Designing an antibody Fv against a Phd_YefM antitoxin

Our target was the Phd_YefM antitoxin of a type II toxin-antitoxin system from Hydromonas duriensis. The site combined its N-terminal segment, a charged helical face and neighbouring strand residues.

Target sequence: MLTLTSSEAQNTFGSVIDRSQREIVSVTRRGRVATLVMSPQVLEDYVDGILAMQAERNGMLTAEESEAVLNKFRHA

Starting Fv: VH: QVQLVQSGAEVKKPGASVKVSCKASGYTFTSSYMHWVRQAPGQGLEWMGYINPDTGFAEYNQKFKDRVTMTRDTSTSTVYMELSSLRSEDTAVYYCAREKGFTSIIDYWGQGTLVTVSS VL: DVVMTQSPLSLPVTLGQPASISCRSSQSLVDFLGTNELHWFQQRPGQSPRRLIYKASNRASGVPDRFSGSGSGTDFTLKISRVEAEDVGVYYCSQSLQLPFTFGGGTKVEIK

Predicted complex (target, then binder):
Amino acid sequence: MLTLTSSEAQNTFGSVIDRSQREIVSVTRRGRVATLVMSPQVLEDYVDGILAMQAERNGMLTAEESEAVLNKFRHA
Amino acid sequence: QVQLVQSGAEVKKPGASVKVSCKASGYTFTSSYMHWVRQAPGQGLEWMGYINPDTGFAEYNQKFKDRVTMTRDTSTSTVYMELSSLRSEDTAVYYCAREKGFTSIIDYWGQGTLVTVSS
Amino acid sequence: DVVMTQSPLSLPVTLGQPASISCRSSQSLVDFLGTNELHWFQQRPGQSPRRLIYKASNRASGVPDRFSGSGSGTDFTLKISRVEAEDVGVYYCSQSLQLPFTFGGGTKVEIK
């Protein structure tokens, strides 16, 4: 994933917005990640993936059961 | 079968402009970023920038910022790179290259377009 | 800009012998999730580059298992366990952590 200093993010903010529609963009201060930039859709995709992995580990859900659980968290 | 097919070789004089096309097929055109990378004769690879074909937004390497423009036509699944104020050091093979989805991974390259700048 | 340094620039190898190519970056290529944004491309004579290894160690589809990538942070290696005639070409590392994306200078692999 793309990683920028806060200066770089400021100077290229159009890229930060555009790219964060599709992936997380990391912003650092003094070599440490201070901020993550993401769209609501990117966040939803990560949350759905985490919930699917947990369901597979915990309940041995079928593909159909896993899909039903994931749909609950996709919002309308 | 992802394919990236580029326009043919060009010969230009210093000060002219060139516009290279890259027609994509075999995938959803708007779901992947498209990069442009050039290679001078006998030299390595140099990243020029990318375009988001969905929004038309482009980001350029600062080296080329004042001379390069990237555009796309979603109806023909084609991206374009235009380089203006050509110099002899712009003689290179220009590649389009697809970034797969959300991965930051370039996975497919066009066949390349030789642009020769000579007086 | 992240500077990518490859060594050696030229690598003559006997058929069937191993080859090893080094790539070093001017700063860490590890992203927030701990992923190395370092990739390897192969360019055979007269051809376009092709993806070989992505994210330091993942072999792209269709790449023979004699190719492997390793390393983390600033120091990465591409290995060919037994060089074949078809492996002749120039190998490039690249980083996708920061804009501009940058490439190593290339390593030319030749059969001696």

Every structure and every effect on binding here was computed, not measured. Numbering runs sequentially along each chain and follows no antibody scheme.

At the start, the heavy chain covered target G14, S15, D18, R19 and R22, while the light chain held mainly target M1, L2 and T3. Each step was built on, and compared with, the best design so far, which we'll call the reference.

1. We began with heavy-chain N52D, F57Y and S104W and light-chain L97G: a predicted impairment of binding. Heavy-chain N52 had hydrogen-bonded to target D18, so an aspartate there may have set like charges together. The variant could not be placed reliably, however, and any of the four changes could have contributed.

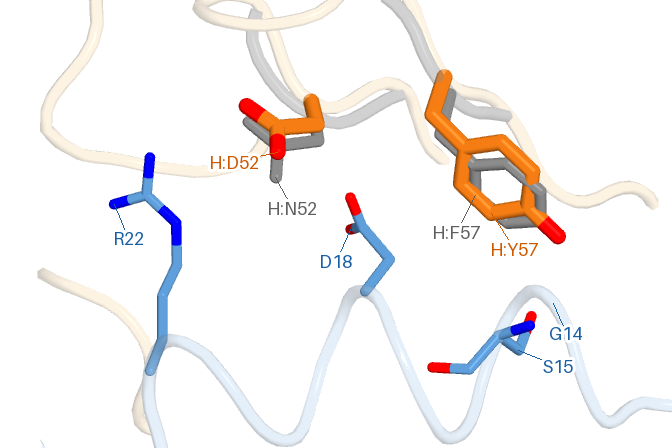
Heavy-chain F57Y and N52D are overlaid on the earlier pose near target G14, S15, D18 and R22, with old side chains gray, new ones orange and target residues blue. Each close-up shows one of several predicted models, with close polar atoms joined by dashes; the discussion ignores those that don't recur across predictions.

2. Next came a binder carrying heavy-chain T30Q and Y33E and light-chain L97M, which was predicted to underperform the reference. Heavy-chain Y33 had rested against target R19. Glutamate might seem a natural partner for arginine, but it gives up the ring's broad surface. No dependable structure emerged to test that explanation.

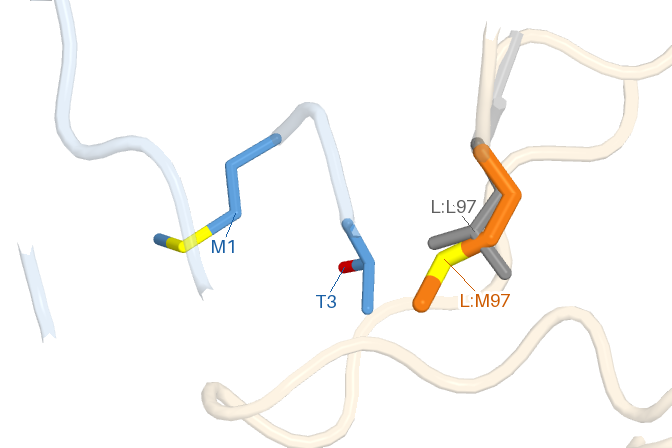
Light-chain L97M is overlaid on the earlier pose beside target M1 and T3.

3. Heavy-chain Y33A and Y50F with light-chain D31N were, by prediction, indistinguishable from the reference. The alanine only grazed target R19, but heavy-chain F102 now lay against that arginine, perhaps compensating. Light-chain N31 still met target M1. None of these changes was kept.

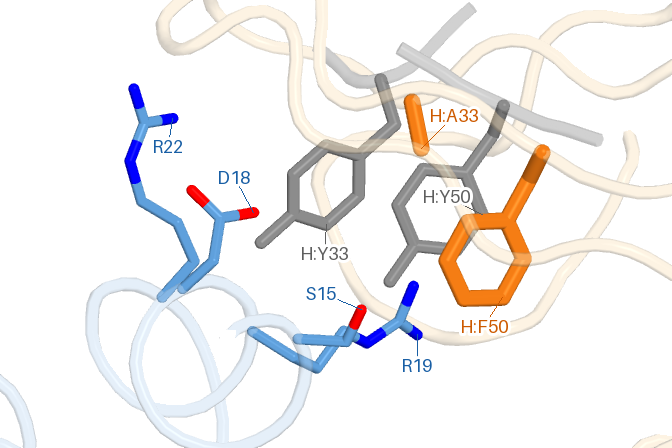
Heavy-chain Y33A and Y50F appear with target S15, D18, R19 and R22.

4. For light-chain Q98Y alone, the computed effect on binding was about nil. The glutamine had skimmed target L2, T3 and E8, and the tyrosine settled against T3. Closer contact brought no evident benefit, so the reference stood.

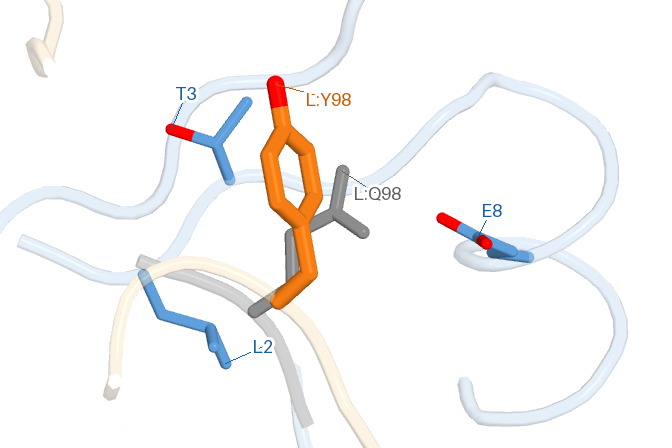
Light-chain Q98Y appears with target L2, T3 and E8.

5. Once heavy-chain Y33D and F57M and light-chain E37W and Q98H were in place, the binder was predicted to hold more loosely. The heavy chain gave up two rings that had lain on the target helix, and bulky tryptophan replaced a hydrogen-bond partner of the target M1 backbone. Either could have hurt, but the new arrangement was too uncertain to tell.

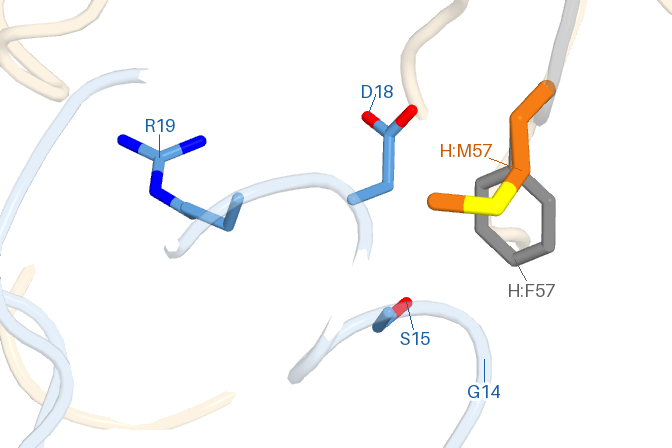
Heavy-chain F57M is overlaid on the earlier pose near target G14, S15, D18 and R19.

6. Then heavy-chain S104R by itself: a predicted loss of binding strength. This small CDR-H3 serine had hydrogen-bonded to target R19. No reliable pose was found, but a long, positive side chain plausibly crowded the site or repelled the target's arginine.

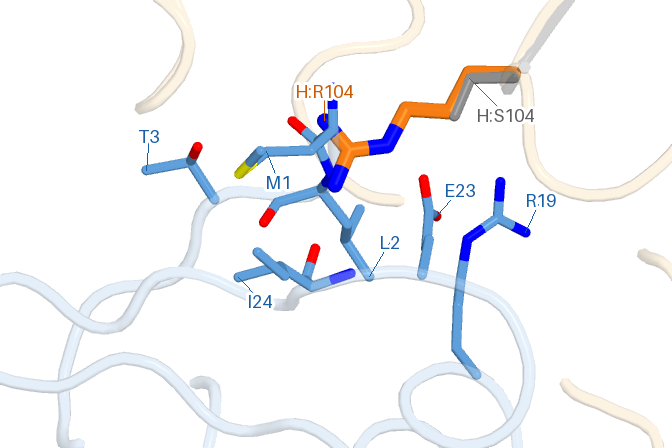
Heavy-chain S104R is overlaid on the earlier pose among target residues including M1, L2, R19 and E23.

7. The binder carrying light-chain L97S outperformed the reference in predicted binding. Serine gave up leucine's packing against target T3 but kept the backbone-to-backbone hydrogen bond. Nearby, light-chain Q98, L99 and F101 gained contacts with target L4, T12 and L2, respectively, suggesting that serine let CDR-L3 settle more closely. This became the reference.

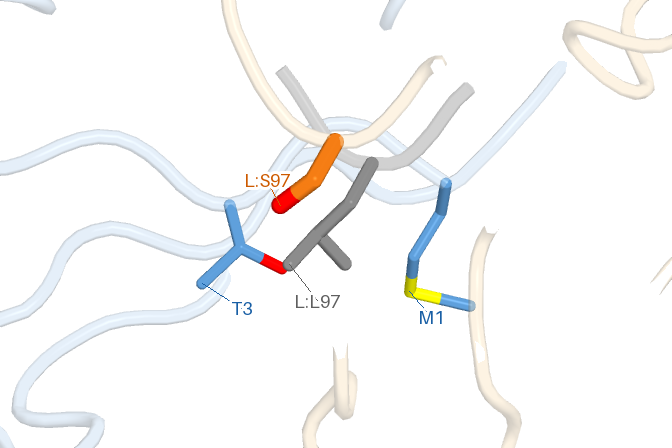
Light-chain L97S appears beside target M1 and T3.

8. Heavy-chain S32T and S104T with light-chain Q98Y came out level with the reference in modelled binding. Heavy-chain position 32 made no lasting contact either way, and position 104 lost its hydrogen bond to target R19. Light-chain position 98 traded target L4 for T3. The set was not carried forward.

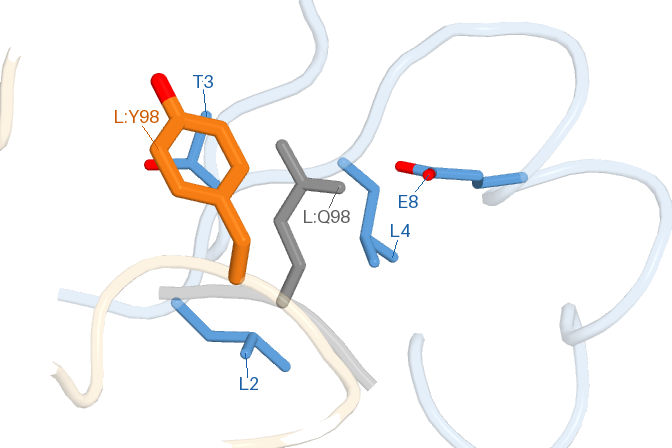
Light-chain Q98Y is drawn with target L2, T3, L4 and E8.

9. For heavy-chain T30S with light-chain F32L and F101L, the computed effect was a large decrease in binding. Light-chain F32 had covered target M1, I24, V33 and L36, and light-chain F101 had met target L2. Leucine, though hydrophobic, may not have filled the space of those rings. Without a trustworthy pose, that remained an inference.

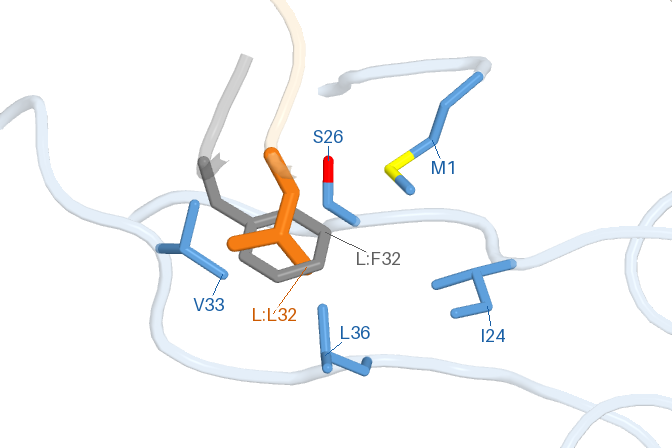
Light-chain F32L appears with target M1, I24, S26, V33 and L36.

10. With light-chain F32Y, S97N and F101H installed, the binder was expected to bind far more loosely. Both aromatic positions kept a ring but became more polar, which probably suited their greasy target partners poorly. The complex was again uncertain, and the asparagine could have shared the blame.

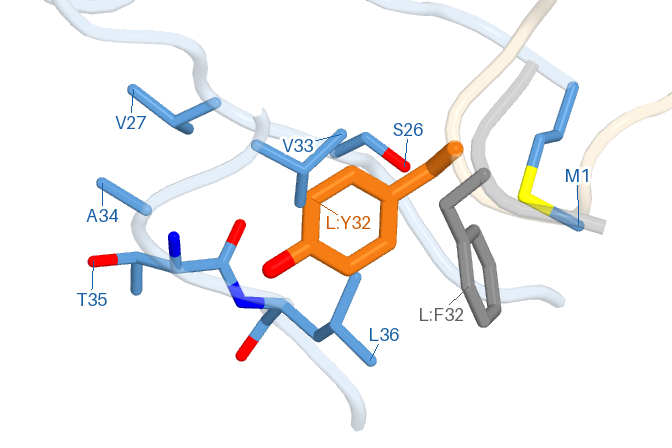
Light-chain F32Y is overlaid on the earlier pose near target residues including M1, S26, V33 and L36.

11. Heavy-chain E59D and F102P joined light-chain E37D and S96V: a predicted impairment. Both shortened acids kept their hydrogen bonds, to target S15 and M1, and the proline touched target R22, E23 and H75. However, heavy-chain Y33 lost the hydrogen bonds it had by then formed to target D18 and the R19 backbone. The cost may therefore have been indirect.

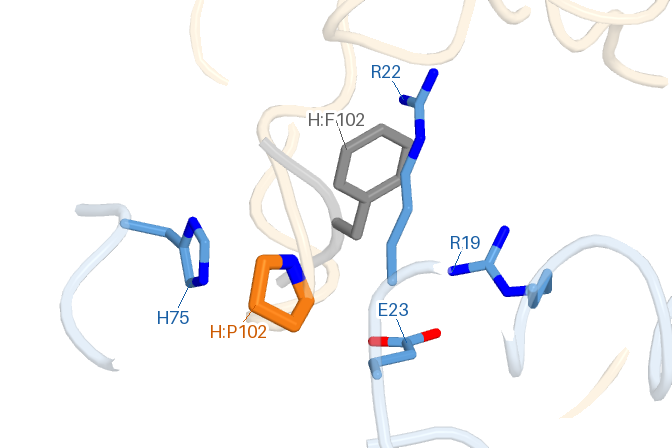
Heavy-chain F102P appears with target R19, R22, E23 and H75.

12. A binder bearing heavy-chain S32T, E59T and S104T was predicted to outperform the reference, and replaced it. Heavy-chain T59 kept the hydrogen bond to target S15 and now nestled against it, as a short, branched side chain can. The other two threonines made little or no contact and had appeared in the neutral step 8. That pointed toward E59T, although no variant isolated it.

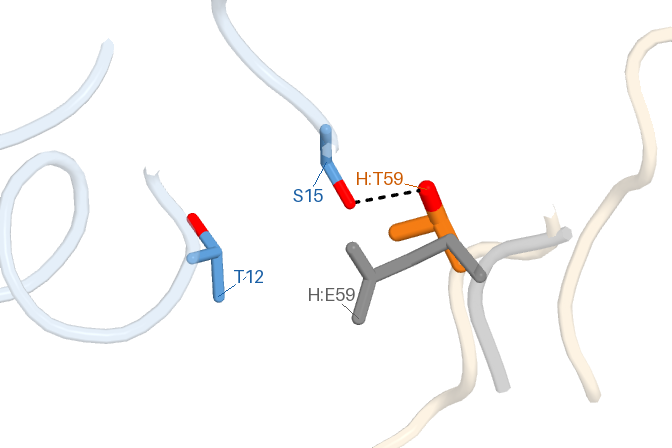
Heavy-chain E59T appears beside target T12 and S15.

13. Heavy-chain N52I with light-chain E37D and F101I gave far looser predicted binding than the reference. Isoleucine could not reproduce the asparagine's side-chain hydrogen bond to target D18, and the ring against target L2 was gone too. Both were reasonable suspects, though no credible pose was available to inspect.

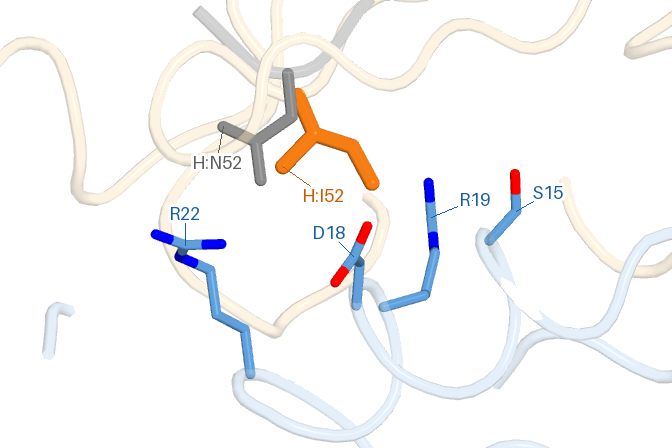
Heavy-chain N52I appears with target S15, D18, R19 and R22.

14. For heavy-chain K100G and F102S with light-chain E37D and Q98Y, the computed effect was an increase in binding. Target R22 lost its phenylalanine neighbour but gained heavy-chain partners: backbone hydrogen bonds from G100 and S31, packing from Y33 and a salt bridge from E99. Removing a positive charge and a bulky ring may have made room for that arginine. The light-chain positions kept their contacts, while heavy-chain T59 let go of target S15. All four changes entered the reference together.

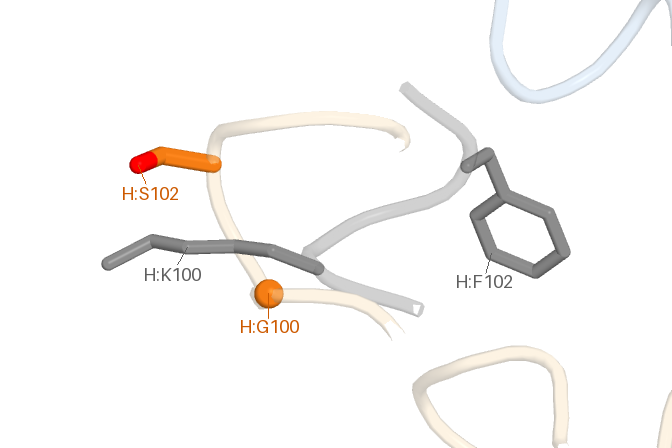
Heavy-chain F102S and K100G are shown with the old binder overlaid on the new pose.

15. Once heavy-chain F57L and G100A and light-chain S97G were introduced, the binder was predicted to bind much as before. The leucine held target D18 but no longer G14 or S15, and the alanine lost the hydrogen bond to target R22. New contacts from heavy-chain S102 and T103 to the target's arginines may have compensated. Light-chain G97 preserved the backbone bond to target T3. The reference stayed.

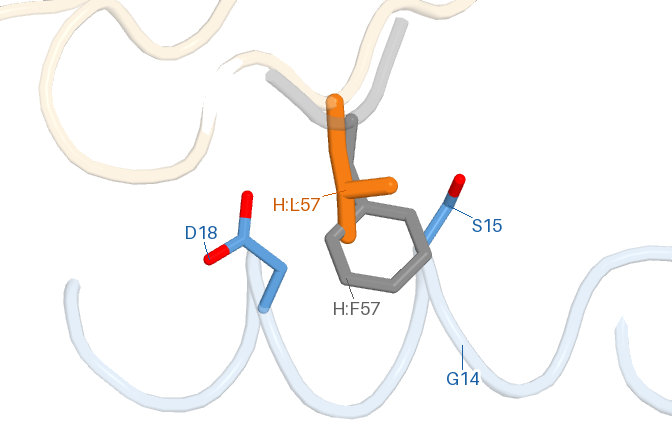
Heavy-chain F57L appears with target G14, S15 and D18.

16. Heavy-chain Y33L, F57Y and G100Y came with light-chain D31E: a large predicted impairment. The leucine lost the tyrosine's hydrogen bonds to target D18 and R19, while target R22 lost its links to heavy-chain positions 33, 99 and 100. Dismantling that network probably explained much of the decline.

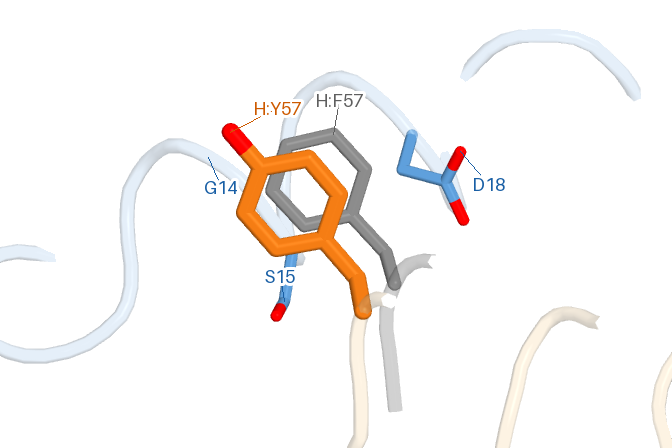
Heavy-chain F57Y appears with target G14, S15 and D18.

17. The binder carrying heavy-chain Y33G, F57L and A58L fell far short of the reference in predicted binding. The glycine only brushed target R22, and heavy-chain G100 lost its bond to that arginine. Since F57L had been tolerated in step 15 and position 58 stayed peripheral, the missing tyrosine was the likeliest cause. Its removal had been tolerated in step 3, but it had done less in that earlier interface.

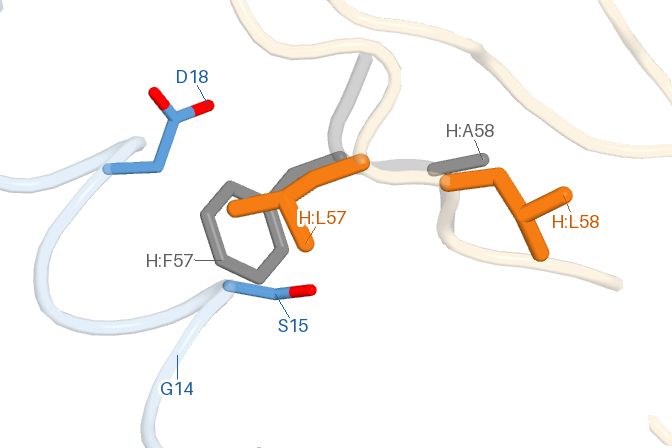
Heavy-chain F57L and A58L appear with target G14, S15 and D18.

The best design was thus the one from step 14, carrying heavy-chain S32T, E59T, K100G, F102S and S104T and light-chain E37D, L97S and Q98Y. Its predicted binding was far better than the start's, with moderate confidence in the modelled interface.

Final Fv: VH: QVQLVQSGAEVKKPGASVKVSCKASGYTFTSTYMHWVRQAPGQGLEWMGYINPDTGFATYNQKFKDRVTMTRDTSTSTVYMELSSLRSEDTAVYYCAREGGSTTIIDYWGQGTLVTVSS VL: DVVMTQSPLSLPVTLGQPASISCRSSQSLVDFLGTNDLHWFQQRPGQSPRRLIYKASNRASGVPDRFSGSGSGTDFTLKISRVEAEDVGVYYCSQSSYLPFTFGGGTKVEIK

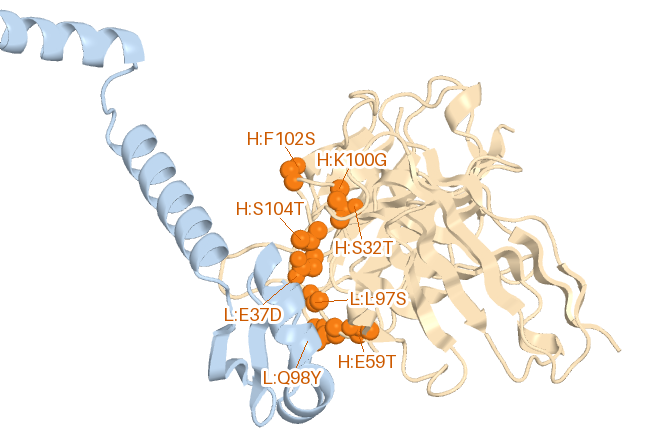
The whole final complex shows the target in pale blue, the binder in pale orange and side chains that differ from the start as orange spheres.

So what did this target want? Along its helix, the predictions favored heavy-chain hydrogen-bond donors for target D18, namely Y33, N52 and T55, with a hydrophobic residue at position 57. Target R19 and R22 were served by the ring of heavy-chain Y33 and the charge of E99. The favored combinations had small, uncharged residues at heavy-chain 100, 102 and 104, and threonine at 59.

At the target's N-terminus, the predictions favored phenylalanines at light-chain 32 and 101, an acid at light-chain 37 for the target M1 backbone, and serine over leucine at light-chain 97, whose backbone paired with target T3. They argued directly against arginine at heavy-chain 104. On the weaker evidence of combined changes, they also argued against replacing heavy-chain N52, either of those light-chain phenylalanines, or heavy-chain Y33 once it linked target D18, R19 and R22.